Edits to a minibinder against a Bacillales acetyltransferase

Target acetyltransferase: MILETDRLILKPYEVEVADAIFEVVKHREIADTMVMIPHPYPREVVDQWISYLQKSFEQGTAYEFAVFLKESGHYIGNCGLVTVSKNHRNAEVGYFIDVSEWGNGYATEACKKIIDYGFQEHQLNRIYSRCMVRNIASRKVMEKSGMVWEGRHRQEFLKENVYEDMDYLAILAEEYFKGKLI

Starting binder, 72 residues: GIRTRLLFVEIIDTPRNLLLVVLFLQEDDDGNEYILIVIQSSRGGRPRGYMERFRAEDVTPELVREIVSEFL

In silico complex, binder last:
Amino acid sequence: MILETDRLILKPYEVEVADAIFEVVKHREIADTMVMIPHPYPREVVDQWISYLQKSFEQGTAYEFAVFLKESGHYIGNCGLVTVSKNHRNAEVGYFIDVSEWGNGYATEACKKIIDYGFQEHQLNRIYSRCMVRNIASRKVMEKSGMVWEGRHRQEFLKENVYEDMDYLAILAEEYFKGKLI
Amino acid sequence: GIRTRLLFVEIIDTPRNLLLVVLFLQEDDDGNEYILIVIQSSRGGRPRGYMERFRAEDVTPELVREIVSEFL
């Protein structure tokens, strides 16, 4: 259940990372681009979020991983399949990376590994993701991970009294495995 | 600025869905109080998440139940 890239270790969440999670998600830059993270984010909810992630992992409804740098062992973010449909063989990929670690390609590296995991270990047919249109960096991660733009949902979420447009991108198993043969 | 604290958190596990339901109390510098309702869902269906802020005086148990029911 441990996933590995050139520079990253991805592990299932444990309660011991709760303080590290808080140090990442407390920053407004993370909350501003994530639909589900309010700002300020109170520390005490982190333990319940970890419990939820552990339960969803056990049930196979989501597979979210804590992301660590190999070199330092530091926790730097989250990446995983955040919603899994076994019946329709699809899942949404989601991620966030510590602001201090932006610009190093870690989100793309983690996202590519989770896409491998979803197609190879769970025999998914489709992996998709979405981001607020104003989150250009997230859109680039999705594109660099091989995802194809599918559309824009206008004013889909209301966040801090602002309606947000959402871009949707996806990659299909057929596209993924063709890329593996090239 | 805004102060935020946890009011309520519950994991709801049904055959159809697994939810994390969180209510936050937010207070601004003028003393206005708001309740932020956040729902994370991991078992398929649309939408996957919900976050909406209400004036605290407008939130009742019935409102919360109605919102959560859309995910059950």

The site centred on a target helix running from E44 to Q59, flanked by the loop around M36 to P42 and by residues near T61, T83 and K159. The binder met it with four strands and their loops. All structures and outcomes here were computed, and no affinity was measured. Each variant carried edits to the binder and was compared with the parent, the best design up to that point.

1. Variant T4I, V9K, R43L had far lower predicted affinity than the parent. On strand 1, I4 still lay against target P40 and P42 but lacked threonine's hydrogen bond to the P40 backbone, while K9 kept the contact with target Q48. Loop residue 43 left target Q59 and T61. The lost polar contacts may have contributed.

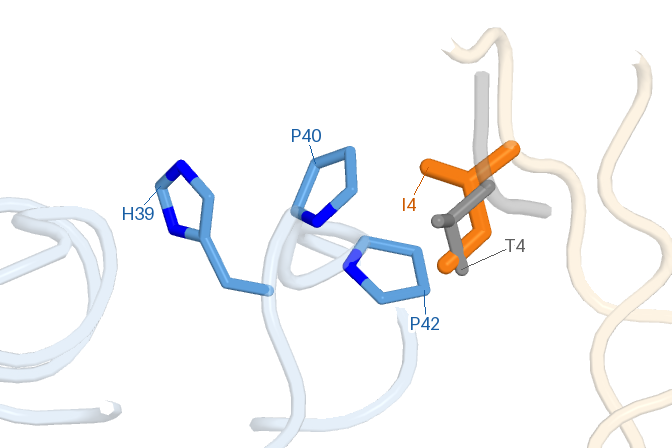
T4I beside target H39, P40 and P42, with the old side chain in gray, the new in orange and target residues in blue. In every panel, a dashed line is a polar contact in that particular model; the text follows the consensus of the predictions, so the two can differ.

2. For D13A, L19I, Q40R, predicted binding deteriorated sharply, and no reliable complex emerged. In the parent, D13 on strand 1 formed a salt bridge with target K55, Q40 on strand 3 hydrogen-bonded to target W49, and L19 was peripheral. Removing the acid or placing a long cation among aromatic rings could each have been costly.

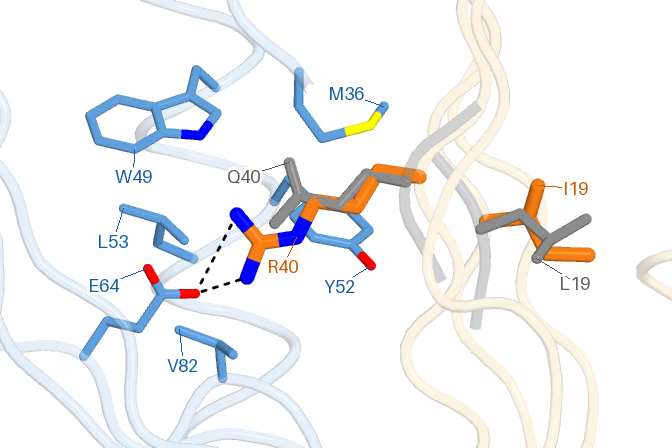
Q40R and L19I with target M36, W49, Y52 and E64.

3. The set V9T, L20F, S42N was predicted to outperform the parent and replaced it. On strand 2, F20 extended leucine's contacts with target W49 and Y52 to V45 and Q48, suggesting that a flat ring covered this helix face better. Loop residue N42 exchanged hydrogen bonds to target Y52 for one to S56, keeping the bond to T61. T9 stayed on target Q48. Strand 4 gained contacts with target L158, E160 and N161, although binder T4 lost its hydrogen bond.

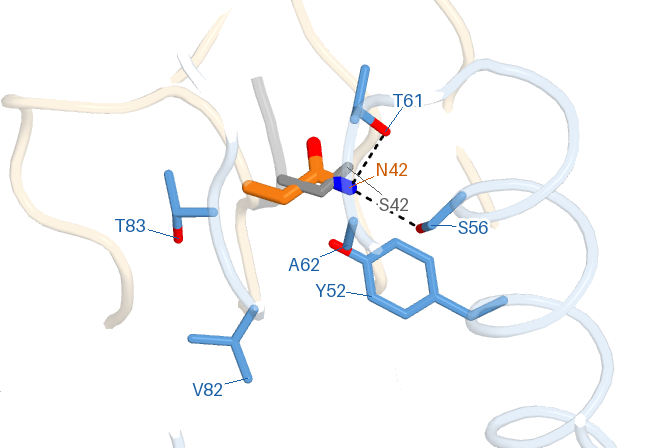
S42N with target Y52, S56 and T61.

4. With T4M, F20W, N42M, predicted affinity fell. M4 and W20 reached the same target residues as their predecessors. M42 rested on target T61 and T83 but could not reproduce asparagine's hydrogen bonds, a plausible cost beside two hydroxyl groups. Binder M51 also lost contact with target K159 and E160.

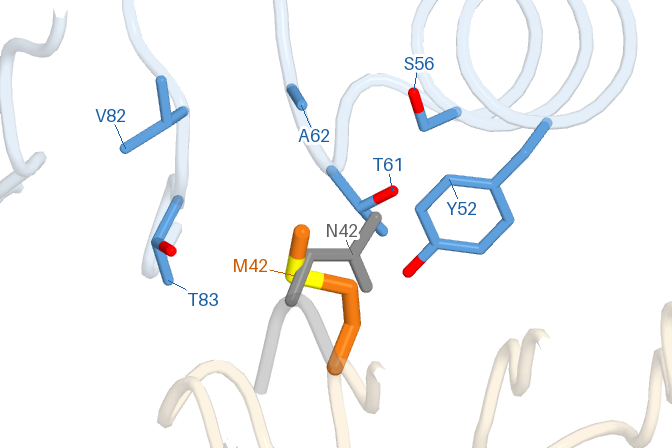
N42M with target S56, T61 and T83.

5. Variant F20A, F24Y, N42Q had much lower predicted affinity, and its placement was uncertain. Alanine removed the ring that had covered the target helix. Tyrosine added a hydroxyl on strand 2 where F24 had met nonpolar target P38, P42 and V45, and glutamine lengthened the amide that had bonded to S56 and T61. Any of these may have mattered.

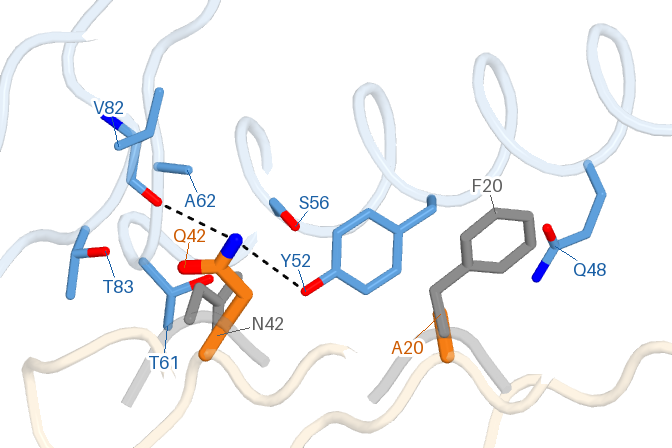
N42Q and F20A with target Q48, Y52, S56 and T61.

6. For L6I, V22L, S41E, predicted binding was essentially unchanged, and the parent was retained. I6 on strand 1 kept target E44 but lost V45, which L22 on strand 2 still touched. E41, like the serine, only grazed the target. These conservative or peripheral edits appeared to be tolerated.

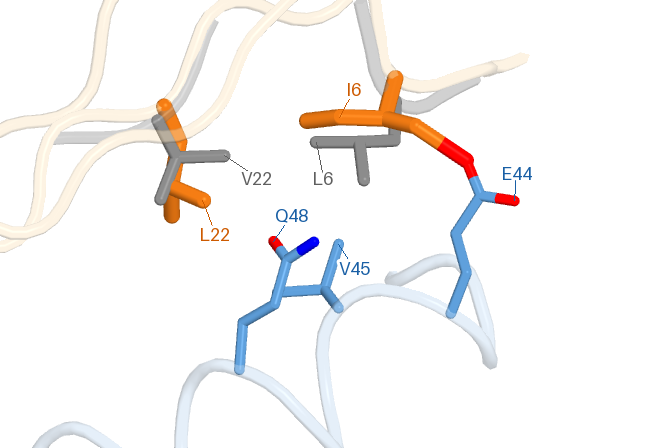
L6I and V22L with target E44, V45 and Q48.

7. The set I11R, R48D, M51S was predicted to underperform the parent by a wide margin. On strand 1, I11 had packed against target S51 and Y52; arginine bonded to S51 but brought positive charge near K55. Loop residue D48 escaped a similar repulsion from target R130 and met F157. On strand 4, serine bonded to target L158 and E160 but gave up methionine's packing on M36, I37 and P38. The new bonds apparently did not make up for the lost packing.

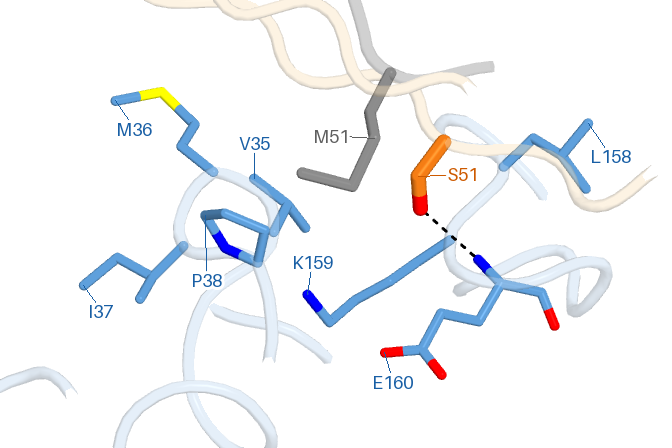
M51S with target M36, I37, P38, L158 and E160.

8. With Q26R, E52R, R53N, predicted affinity rose, and this variant became the parent. Q26 on strand 2 had lacked a stable partner, whereas arginine formed a salt bridge with target E160 and a hydrogen bond to the H39 backbone. Linking these two loops was a plausible source of the gain, though it was not tested alone. On strand 4, R52 kept the contact with target L158, and N53 lost the backbone bond to N161.

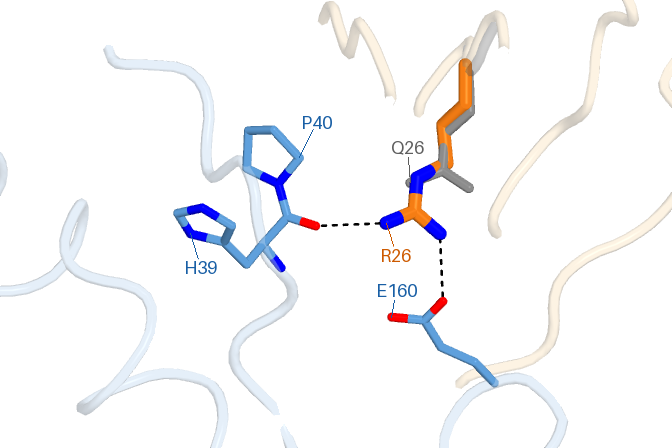
Q26R with target H39, P40 and E160.

9. Variant L18W, V38W, M51Y had far lower predicted affinity. On strand 2, W18 lost leucine's backbone bond to target Y52 and its contact with S56. Y51 bonded to target E160 but left M36 and I37. On strand 3, W38 reached target M36, P38, Y41 and V45, far beyond valine. Three larger rings may have crowded the interface despite the added contacts.

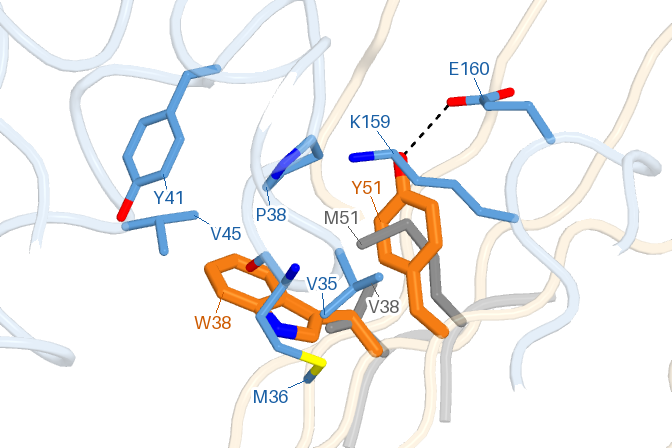
M51Y and V38W with target M36, P38, Y41, V45 and E160.

10. For L18F, R26K, P47A, predicted binding deteriorated. F18 kept leucine's contacts and added target Q59, but binder D13 lost its salt bridge to K55. K26 still paired with target E160 without bonding to H39, suggesting that arginine's branched tip served both partners better. Loop residue 47 lost only a marginal contact.

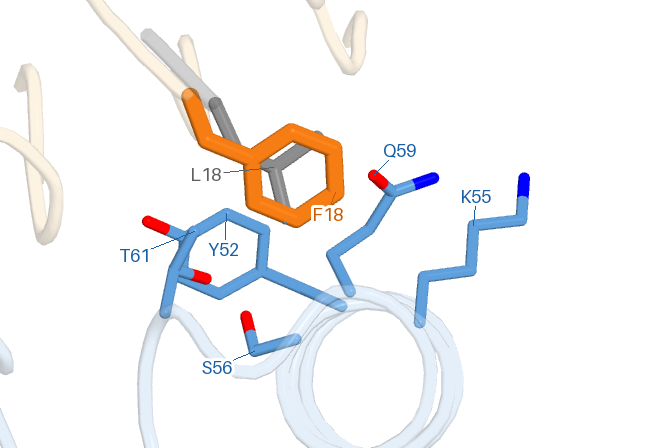
L18F with target Y52, K55, S56 and Q59.

11. The set T9N, F20V, R52Y was predicted to fall far short of the parent, and yielded no dependable pose. The replaced residues had touched target Q48, the central helix face and L158, respectively. As with alanine, valine at binder position 20 may have been too small to span target V45 to Y52, although the other edits prevented a firm attribution.

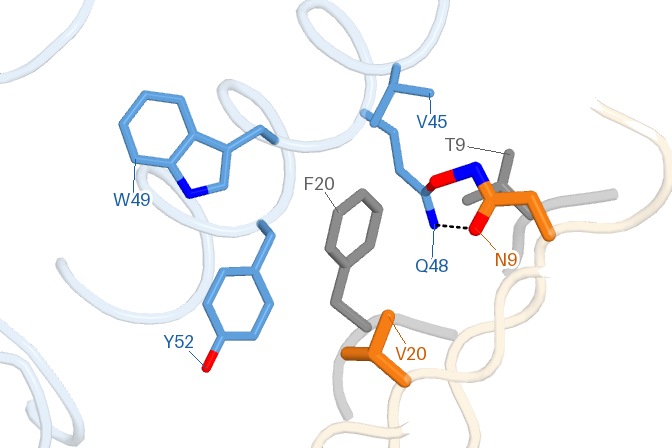
F20V and T9N with target V45, Q48, W49 and Y52.

12. With T9Y, I11L, F24W, predicted affinity fell. All three positions kept their partners, and W24 added target Y41. Elsewhere, binder L18 lost its backbone bond to target Y52, and binder M51 lost target I37. The larger rings may have nudged the sheet, but the contacts gave no clear explanation.

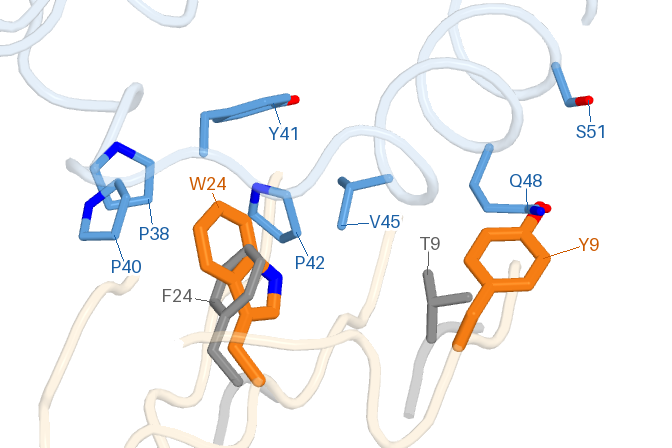
F24W and T9Y with target P38, Y41, P42, V45 and Q48.

13. Variant L18Q, V22Y, N53W had much lower predicted affinity and could not be placed reliably. Glutamine replaced a leucine lying on target Y52, K55 and S56. Tyrosine added considerable bulk where V22 had met target V45, and tryptophan enlarged a peripheral position. The cause remained unresolved.

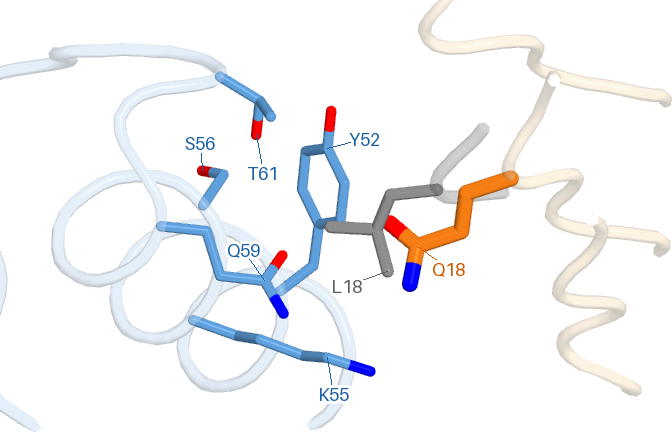
L18Q with target Y52, K55 and S56.

14. For L18Q, N42Y, G45D, predicted binding deteriorated. A complex formed this time, so L18Q did not by itself preclude one. Q18 bonded to target S56, Q59 and T61 but stopped packing on Y52. Y42 traded asparagine's bonds for broad packing and a bond to target E64, while loop residue D45 had no lasting partner. Burying polar groups costs hydration, which may have offset the new bonds.

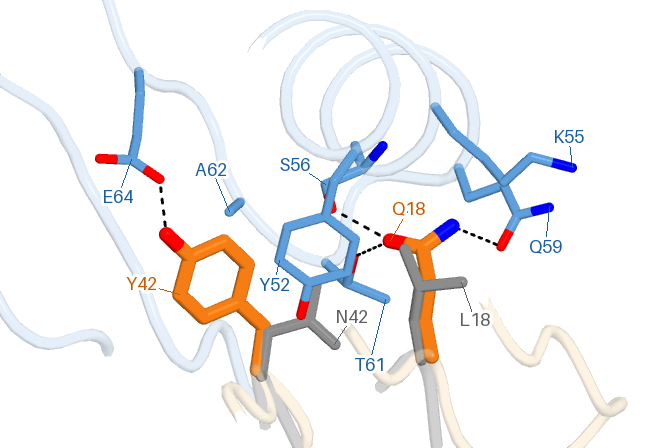
N42Y and L18Q with target Y52, S56, Q59, T61 and E64.

15. The set N42Q, M51I, R52K was predicted to underperform the parent. The longer Q42 bonded to the target T83 backbone instead of S56 and T61. I51 lost nearly all of methionine's contacts, and K52 left target L158. Isoleucine, shorter and branched near the backbone, probably could not reach between the target loops.

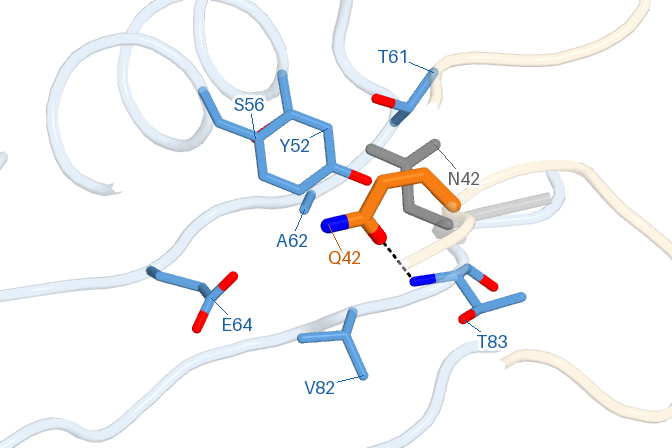
N42Q with target Y52, S56, T61 and T83.

16. With R43K, M51I, R52S, predicted affinity fell steeply and the binder shifted. Neither I51 nor S52 held a stable contact, K43 remained marginal, and binder L18 lost its backbone bond to target Y52. The result again suggested that strand 4 helped hold the binder in position.

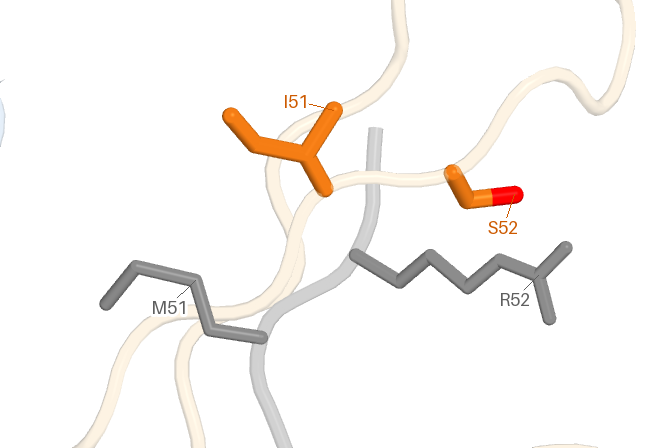
M51I and R52S, with the parent laid onto the variant's pose and no target residue near enough to be drawn.

17. Variant L18A, F20W, P47V had lower predicted affinity. A18 kept target Y52 but was too short to reach K55 and S56. W20 again found no partners beyond phenylalanine's, and binder V22 lost target V45. V47 had no stable contact. Thinner packing along the helix was a likely contributor.

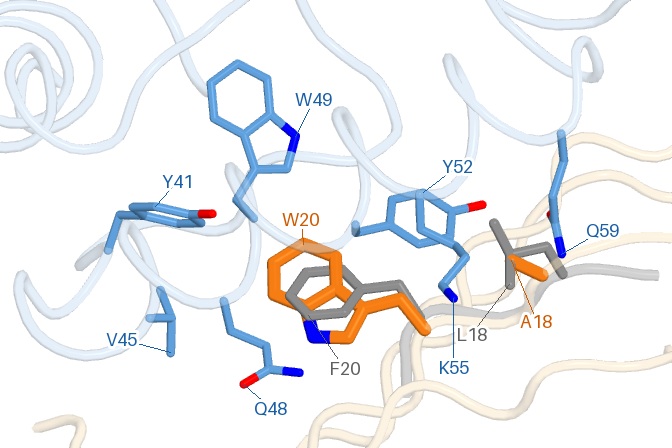
F20W and L18A with target V45, Q48, W49, Y52 and K55.

18. For L18N, Q40F, G45Y, predicted binding deteriorated. N18 exchanged packing on target K55 and S56 for hydrogen bonds to Q59 and T61. F40 added target M36 but lost the backbone bond to Y52, and Y45 found no partner. As with glutamine, new bonds at position 18 did not appear to compensate for the losses.

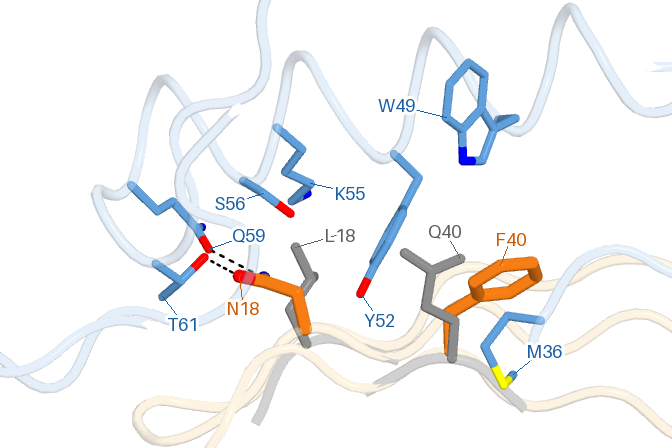
L18N and Q40F with target M36, Y52, K55, Q59 and T61.

The best design overall was variant 8, which combined V9T, L20F, S42N, Q26R, E52R and R53N. It had a confidently modelled interface and higher predicted affinity than the starting binder.

Final binder: GIRTRLLFTEIIDTPRNLLFVVLFLREDDDGNEYILIVIQSNRGGRPRGYMRNFRAEDVTPELVREIVSEFL

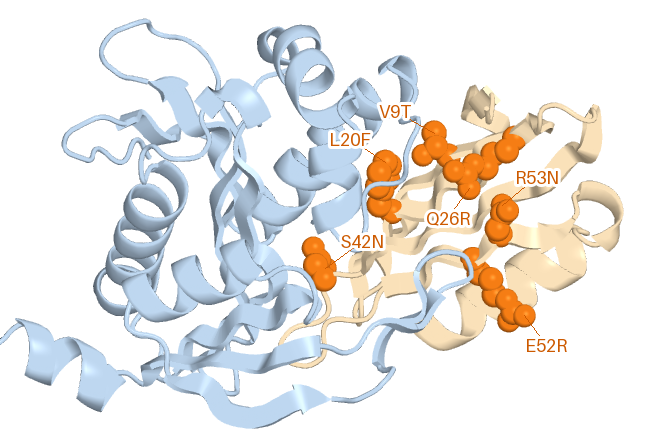
The final complex, with the target in pale blue, the binder in pale orange and side chains that differ from the start as orange spheres.

Because edits came in groups, preferences at single positions remained inferences. The predictions favored a closely fitted nonpolar surface on the target helix: binder F20 across V45, Q48, W49 and Y52, with binder L18 and I11 beside Y52 and a modest aliphatic residue at 22. Binder F24 covered target P38 and P42, and the long, flexible M51 reached between the target's M36 and E160 loops. Around this core, they favored binder D13 opposite target K55, R26 linking target H39 and E160, the short amide N42 at target S56 and T61, and Q40 against target Y52.

The predictions argued against shrinking or enlarging binder F20, replacing L18 or M51 with any residue tried, and placing positive charge near target K55. Extra bulk or hydrogen bonds did not improve predicted binding when existing contacts were lost in exchange.